# A minibinder for a gluconate 2-dehydrogenase subunit 3 family protein

The target is a gluconate 2-dehydrogenase subunit 3 family protein from Gemmatimonadota.

Target sequence: MTTFSRRALLQLAGLAALPSLARAEGATDGWERLVHAQAAQQPPRLFRPDERALVAAVADAILPRTDTPGALDVNVPAFVELITAEWMSEAERTEFRDGLAAFERHAVDGYGLRWPALDPVQRLGELDWASSALDAGVPAKRAYRRLRGHVLHGYLTSERVRRDVLKVRIMPGEYRGDVPVHATPAGSAHGH

Starting binder: MSDDDDDDDDEEDEAMKEFLEDMYEKAAERAIRVLKTSDDEEEVTAAFKAFDQASHALFKFLYS

Predicted complex (target, then binder):
Amino acid sequence: MTTFSRRALLQLAGLAALPSLARAEGATDGWERLVHAQAAQQPPRLFRPDERALVAAVADAILPRTDTPGALDVNVPAFVELITAEWMSEAERTEFRDGLAAFERHAVDGYGLRWPALDPVQRLGELDWASSALDAGVPAKRAYRRLRGHVLHGYLTSERVRRDVLKVRIMPGEYRGDVPVHATPAGSAHGH
Amino acid sequence: MSDDDDDDDDEEDEAMKEFLEDMYEKAAERAIRVLKTSDDEEEVTAAFKAFDQASHALFKFLYS
């Protein structure tokens, strides 16, 4: 879920409607580039430490580092926090933060552990629960869906992911770093 | 959207928003999956293009 306040989106649309600004800056629409740049230069200070730890742990569980960058490698948690701080309405921000608290409470109720302390199997189980169709409208699951949407959006629009994907995918059969020349293309082994 | 009363238009706008968000979510998930699992450069490029298109459609709806 990528819901922003109507006012903030109209301001961004004005910038994106200038073709030389939006198109000249790369493959993304430009508003994501603005958000990523601001998050990198002036990290947001909205979340409490426990909220920030939760968002980082969930983002890592959704998109862990493998042979490709993970969500943490491209500063997705700061992107999420900046969106929450600057681009959500007050009502949306309150609902999202209250929902995140309810989301973590589910893990505490089930395991007695806050999210960063969960092991990988417990994390996947909590993500499976949060994405399930049963009671999809409860605050915890709505907040997870919104968080997941921002995590995926921030990741897919980050400069590093765009650069690495386009460069590697343009010349798939010529990569020789850690793969022998006769090796099967990366997709047949596992994508990266 | 009607200028008279906002109840009917709110329901239609909410349904369209949910549809576009669903399409957007599916496109994002496909782009992630293809990025991580495919060695076909055309498939990866198409998945990112589809994500950009779905994102643009949702963004355009939210502004208008």

All structures and binding changes here are computed predictions, and none has been confirmed by measurement.

## The inner faces of the two helices

Round 1 makes the swaps E21A and Y24S in helix 1 of the starting binder, the initial template. The variant is predicted to hold the target far more loosely. E21 hydrogen-bonds to target T3, while Y24 both rests against target H153 and hydrogen-bonds to it. Neither short replacement keeps a steady contact, and the binder shifts. Lost reach is a likely cause, though the two effects cannot be separated.

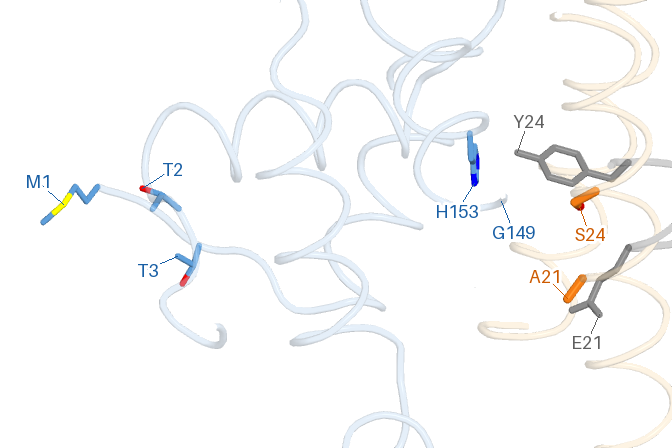
Y24S and E21A with target T3, G149 and H153, with old side chains in gray, new ones in orange and target residues in blue. The close-ups each come from a single predicted structure, whose polar contacts are dashed; the description keeps to bonds found in a majority of the models.

Round 2 pairs I32M in helix 1 with F48Q in helix 2, and modeling suggests a large loss of affinity. In the template, I32 nestles among target L63, L152, Y155 and L156, and F48 covers L156, V161, R162 and V165. The variant has no reliable placement. A flexible chain and a polar amide plausibly make poor substitutes on this greasy surface.

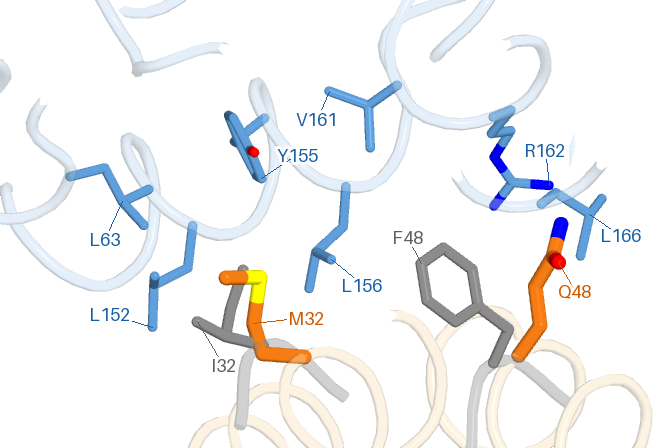
I32M and F48Q with target L63, L152, Y155, L156, V161 and R162.

For round 3, E29M in helix 1 with F48M, the predicted outcome is a loss of affinity. M29 trades a salt bridge to target R148 for contact with L152. M48 still reaches target L156 and R162 but lets go of V161 and V165, and the binder moves. Either the missing charge pair or the thinner hydrophobic cover could be responsible.

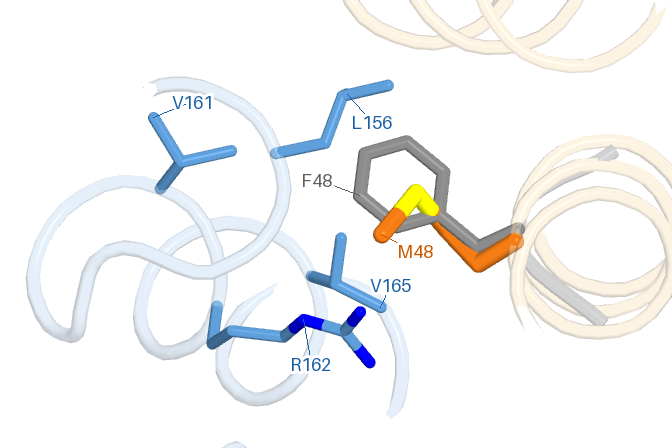
F48M with target L156, V161, R162 and V165.

Checked in silico, round 4's I32M and L35W look like a major downgrade. L35 lies a helical turn beyond I32, against target Y155 and V165. Tryptophan may be too bulky there, but methionine at 32 is shared with round 2, and again no dependable complex emerges to tell the causes apart.

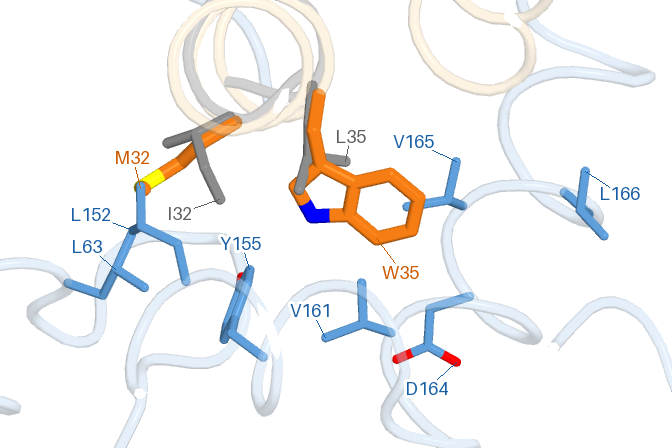
L35W and I32M, laid onto the earlier design's pose, with target L63, L152, Y155 and V165.

In round 5, I32P and E41D leave the binder much weaker by prediction. Proline lacks a backbone NH and tends to kink a helix, here just where I32 meets the target's leucines. Aspartate shortens the helix 2 side chain that leans on target R169. The proline is the likelier culprit, although the binder's position is too uncertain to show it.

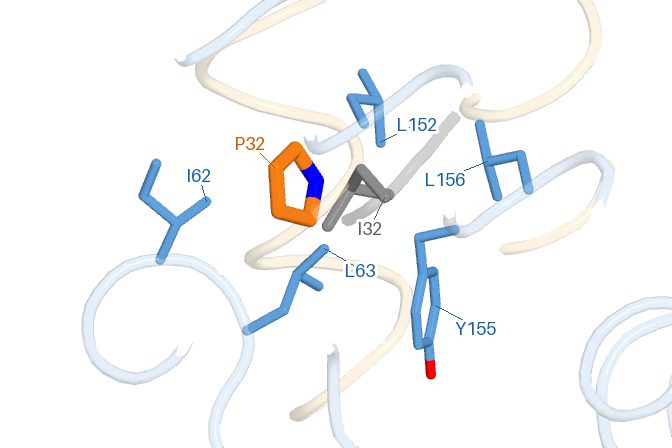
I32P with target I62, L63, L152, Y155 and L156.

## The core and its charged rim

Round 6's M23E and E29D, both in helix 1, appear beneficial to predicted binding. Position 23 has no steady target contact before or after, and D29 keeps the salt bridge that E29 makes with target R148. Added negative charge may suit an arginine-rich surface, but the contacts do not explain the gain. Both swaps enter the template.

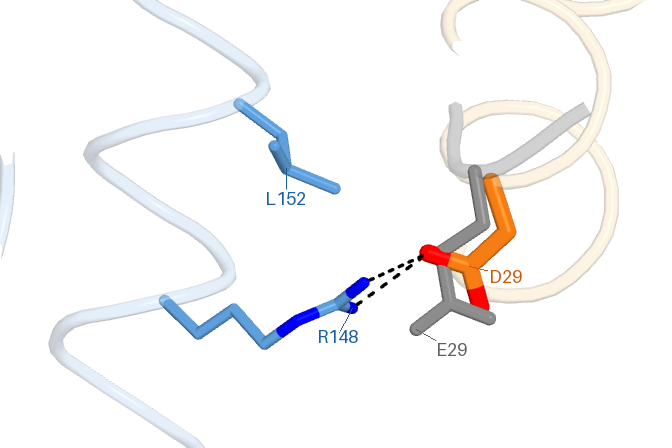
E29D with target R148 and L152.

After round 7's I32R, F51W and L62Q, the binder is expected to grip much more loosely than the template. Arginine brings a charge to the hydrophobic seat of I32, and tryptophan enlarges the helix 2 ring lying against target H153 and L156. Binder L62 has no steady contact to lose. The model cannot settle on a pose, so buried charge and crowding both remain possible causes.

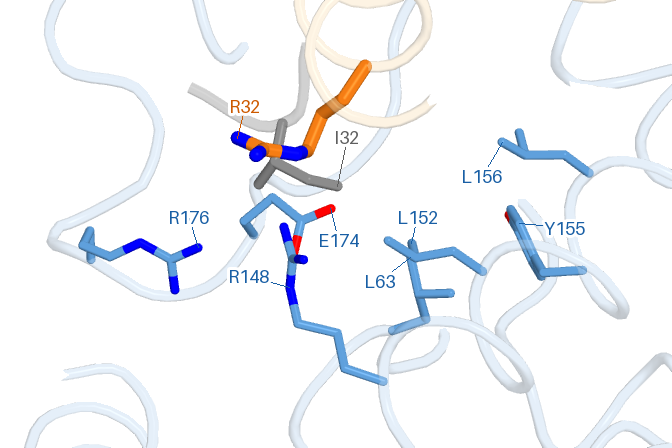
I32R with target L63, R148, L152, Y155 and L156.

With E21Y and E41P in round 8, modeling suggests a gain in affinity. E21 only grazes target M1 in this template, whereas Y21 lies against R145, and aromatic rings pair well with arginine's flat guanidinium group. Position 41 moves from target R169 to I170 as the binder shifts. It sits near the start of helix 2, where proline is generally easy to accommodate. The swaps share the credit and are carried forward.

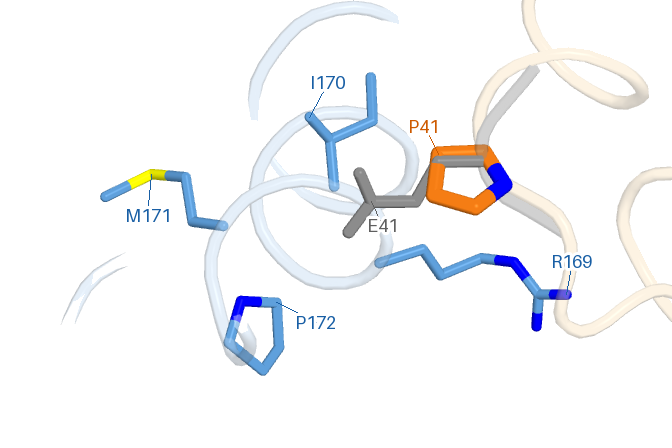
E41P with target R169, I170, M171 and P172.

Round 9 combines E18D in helix 1 with D52N in helix 2, and the prediction is a steep drop in affinity. The shorter D18 gives up a salt bridge to target R145 and only brushes R142 and R146. The neutral N52 loses the bridge to target R162 and meets T28 instead. These conservative-looking swaps suggest that both reach and charge can matter opposite arginines.

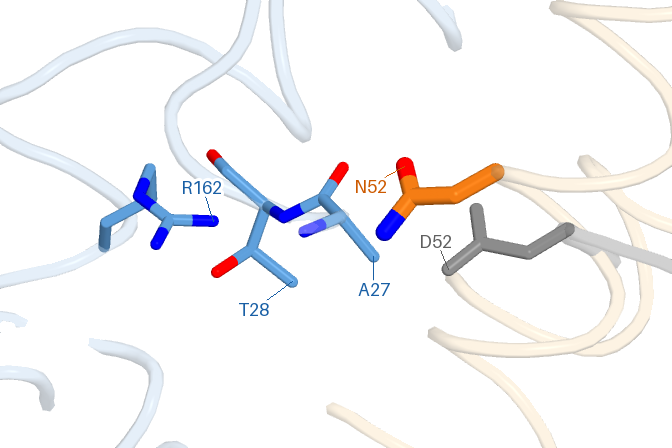
D52N with target A27, T28 and R162.

Round 10's E25D and F51M look like a severe downgrade in silico. In helix 1, E25 lies along target R145 and forms a salt bridge with it, while F51 covers target H153 and L156. A shorter acid may fall short, and methionine lacks the ring's rigid face. With no trustworthy pose, both explanations are conjecture.

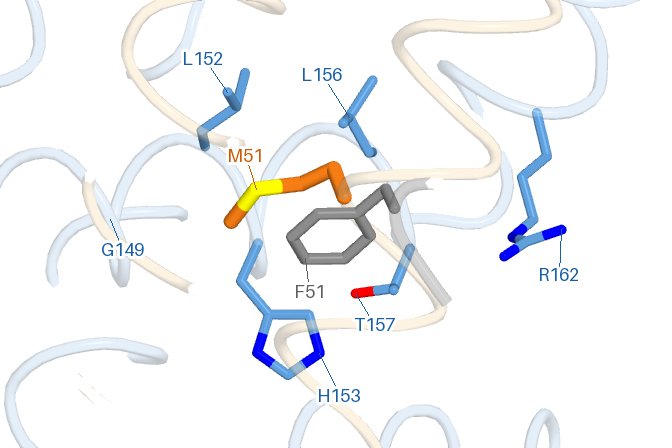
F51M with target L152, H153, L156 and T157.

In round 11, Y21E and D22V leave a far weaker binder in the prediction. These helix 1 neighbors both engage target R145, Y21 through its ring and D22 through a salt bridge. Neither replacement finds a steady partner, and the binder shifts. Releasing this arginine on both sides probably accounts for the loss.

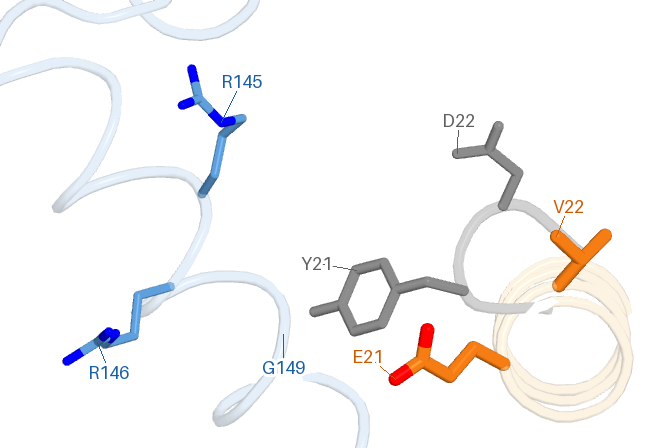
Y21E and D22V with target R145, R146 and G149.

## The surface around target H153

Round 12's Y24T and Y63I appear detrimental to modeled binding. T24 loses the tyrosine's hydrogen bond and close fit with target H153. In the binder's tail, I63 reaches target R6 where Y63 has no steady partner, but the shift also pulls binder E18 and Y21 off target R145. Together with round 1, this suggests that a small hydroxyl side chain cannot stand in for Y24.

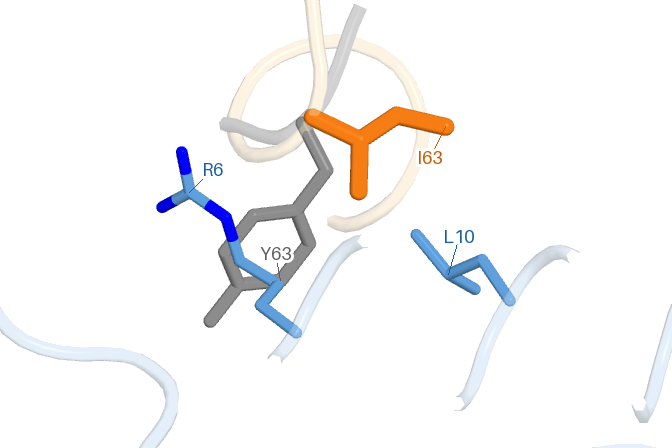
Y63I with target R6 and L10, with the old binder laid onto the new pose.

After F51G and S55Q in round 13, the binder is predicted to hold on far less tightly. Glycine removes the side chain covering target H153 and L156 and tends to destabilize a helix. A turn further along helix 2, glutamine replaces a serine that only skims target E32 and H153. No credible pose results, and a gap at 51 is a plausible reason.

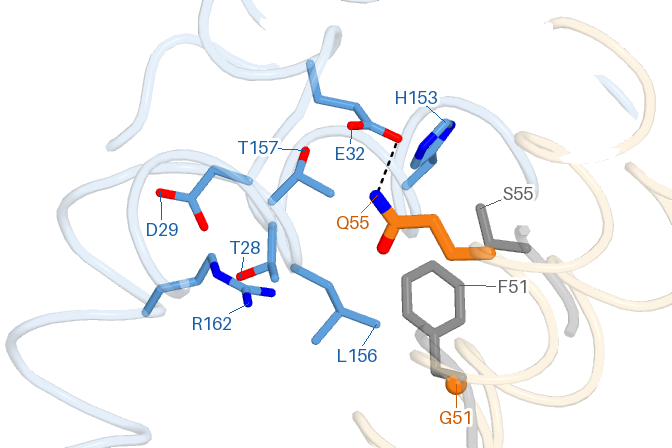
S55Q and F51G with target E32, H153, L156 and T157.

## The flanks of the interface

Round 14 brings K36F, T45A and F51L, and modeling suggests that affinity is retained. Near the end of helix 1, F36 exchanges a hydrogen bond to target T68 for packing against T68, Y155 and V165. In helix 2, position 45 remains marginal to target I170, and L51 keeps L156 but loses H153. New contacts, including a salt bridge from binder K17 to target E92, may offset the losses. The template stays as it is.

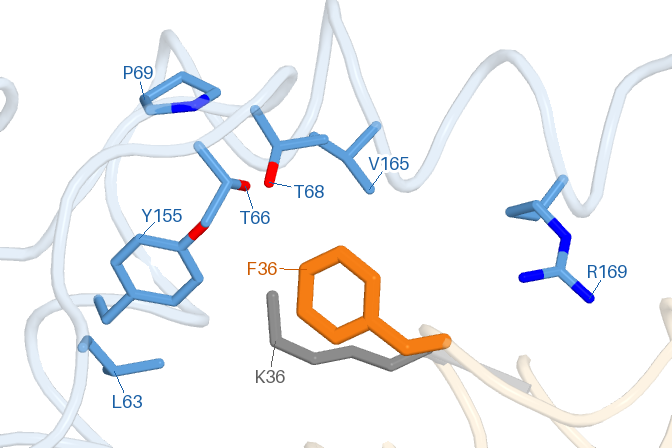
K36F with target T68, Y155 and V165.

For round 15, with E25D, P41Q and K60Q, the computed outcome is lower affinity. D25 hardly reaches target R145, and binder E18, Y21 and D22 lose that arginine as well. Q41 gives up the proline's contact with target I170, while position 60 in helix 2 remains without a steady partner. As in round 10, shortening E25 accompanies a loss, though never as the only swap.

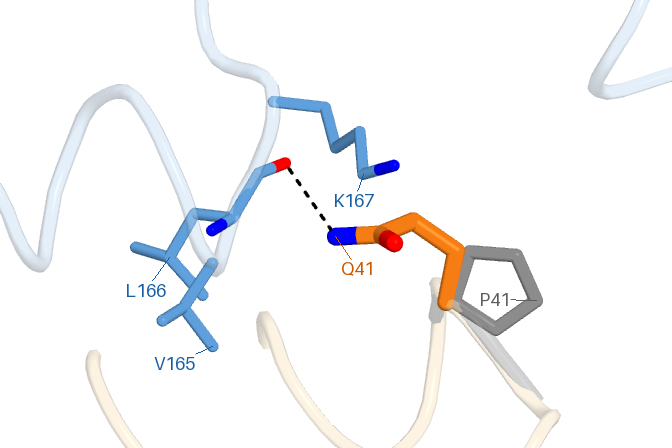
P41Q with target V165, L166 and K167, with the old binder laid onto the new pose.

Checked in silico, round 16's D22G, K36E and F48M look like a wash, and none is kept. G22 loses the salt bridge to target R145, and E36 leaves T68 for A183 and H190. M48 holds target L156 and R162 but not V161 or L166. Neither the acid at 22 nor the ring at 48 seems indispensable in this setting, so F48M may not be the main cause of round 3's loss.

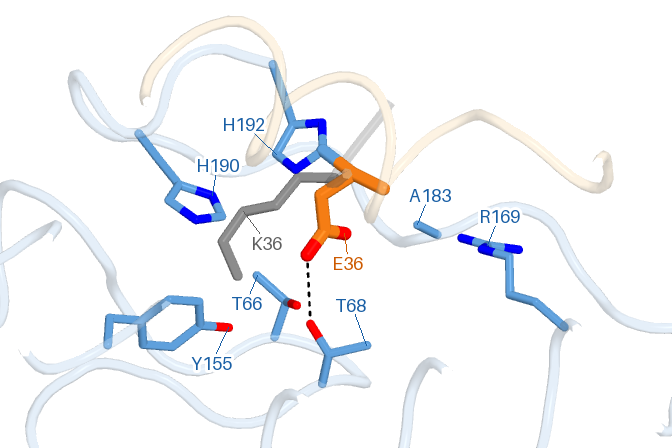
K36E with target T68, A183 and H190.

## The leucine patch and neighboring arginines

In round 17, I32L, F48Y and S55I leave the binder stronger by prediction. L32 keeps target L63 and L152 and exchanges Y155 and L156 for I62 and R148. Y48 hydrogen-bonds to target R162 and stays against L166, giving up close contact with L156 and V161. I55 rests on target H153, which serine only skims.

The binder also shifts: Y21 moves from target R145 to R146, E18 and D22 release R145, and K17 pairs with target E92. Leucine, unlike methionine, proline or arginine, preserves a branched aliphatic shape at 32, which may be why it fits. No swap can be credited alone, and all three join the template.

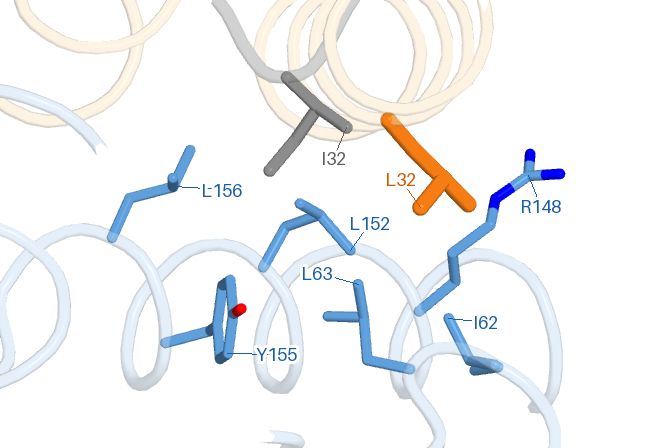
I32L with target I62, L63, R148, L152, Y155 and L156.

Round 18's Y21Q, E25L and D29T appear strongly detrimental to predicted binding. Y21 lies among target M88, E92 and R146, whereas Q21 merely grazes R146. L25 touches target R145 and R148 but cannot keep the salt bridge to R146, and T29 reduces the bridge to R148 to a hydrogen bond. Binder Y24 also slips off target H150. Helix 1 probably needs ring and charge together along this basic stretch.

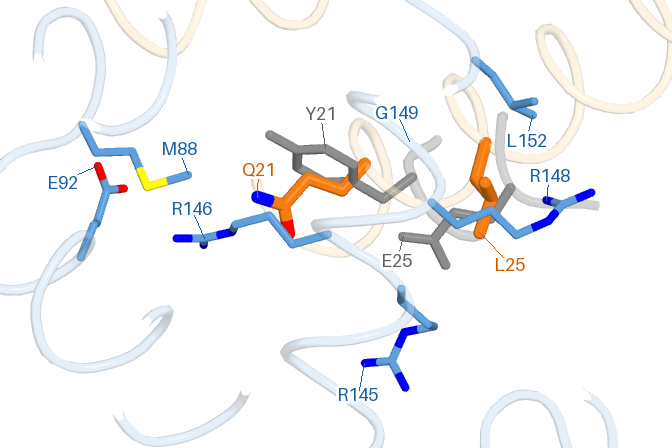
E25L and Y21Q with target M88, E92, R145, R146 and R148.

## What the target wants from a binder

The best design overall comes from round 17 and carries E21Y, M23E, E29D, I32L, E41P, F48Y and S55I. It is predicted to bind far better than the starting binder, with a confidently modeled interface.

Final binder: MSDDDDDDDDEEDEAMKEFLYDEYEKAADRALRVLKTSDDPEEVTAAYKAFDQAIHALFKFLYS

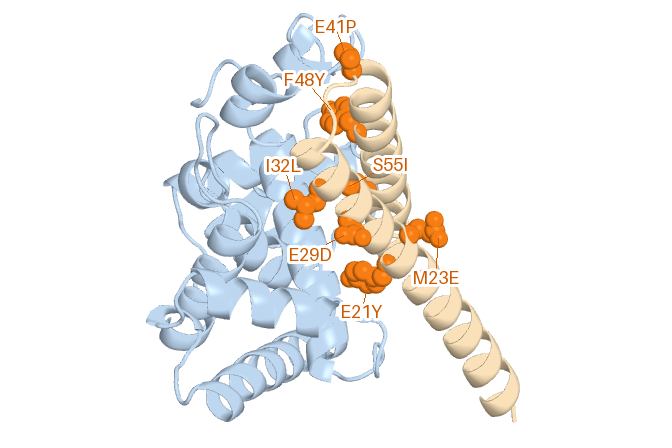
The whole final complex, with the target in pale blue, the binder in pale orange and side chains that differ from the start as orange spheres.

The predictions favor a hydrophobic center over target L63, L152, H153 and L156. Binder position 32 does best with leucine or isoleucine, and 51 with phenylalanine, though leucine is tolerated there. L35 and I55 extend this surface, and F59, never swapped, lies among target W31, I83, W87 and M88.

Around that center, the predictions favor tyrosines: binder Y21 against target R146, Y24 against H150 and H153, and Y48 hydrogen-bonded to R162. They also favor acids facing the target's arginines, with full-length glutamate at 18 and 25, aspartate or glutamate at 29, and D52 left charged. Positions 22, 36 and 45 seem more forgiving.

The changes to avoid, by these predictions, are methionine, proline or arginine at 32; glycine, methionine or tryptophan at 51; glutamine at 48; tryptophan at 35; and loss of the ring at 21 or 24. Every swap was made alongside others, so these preferences are inferred from combinations, and they are best supported where several rounds agree.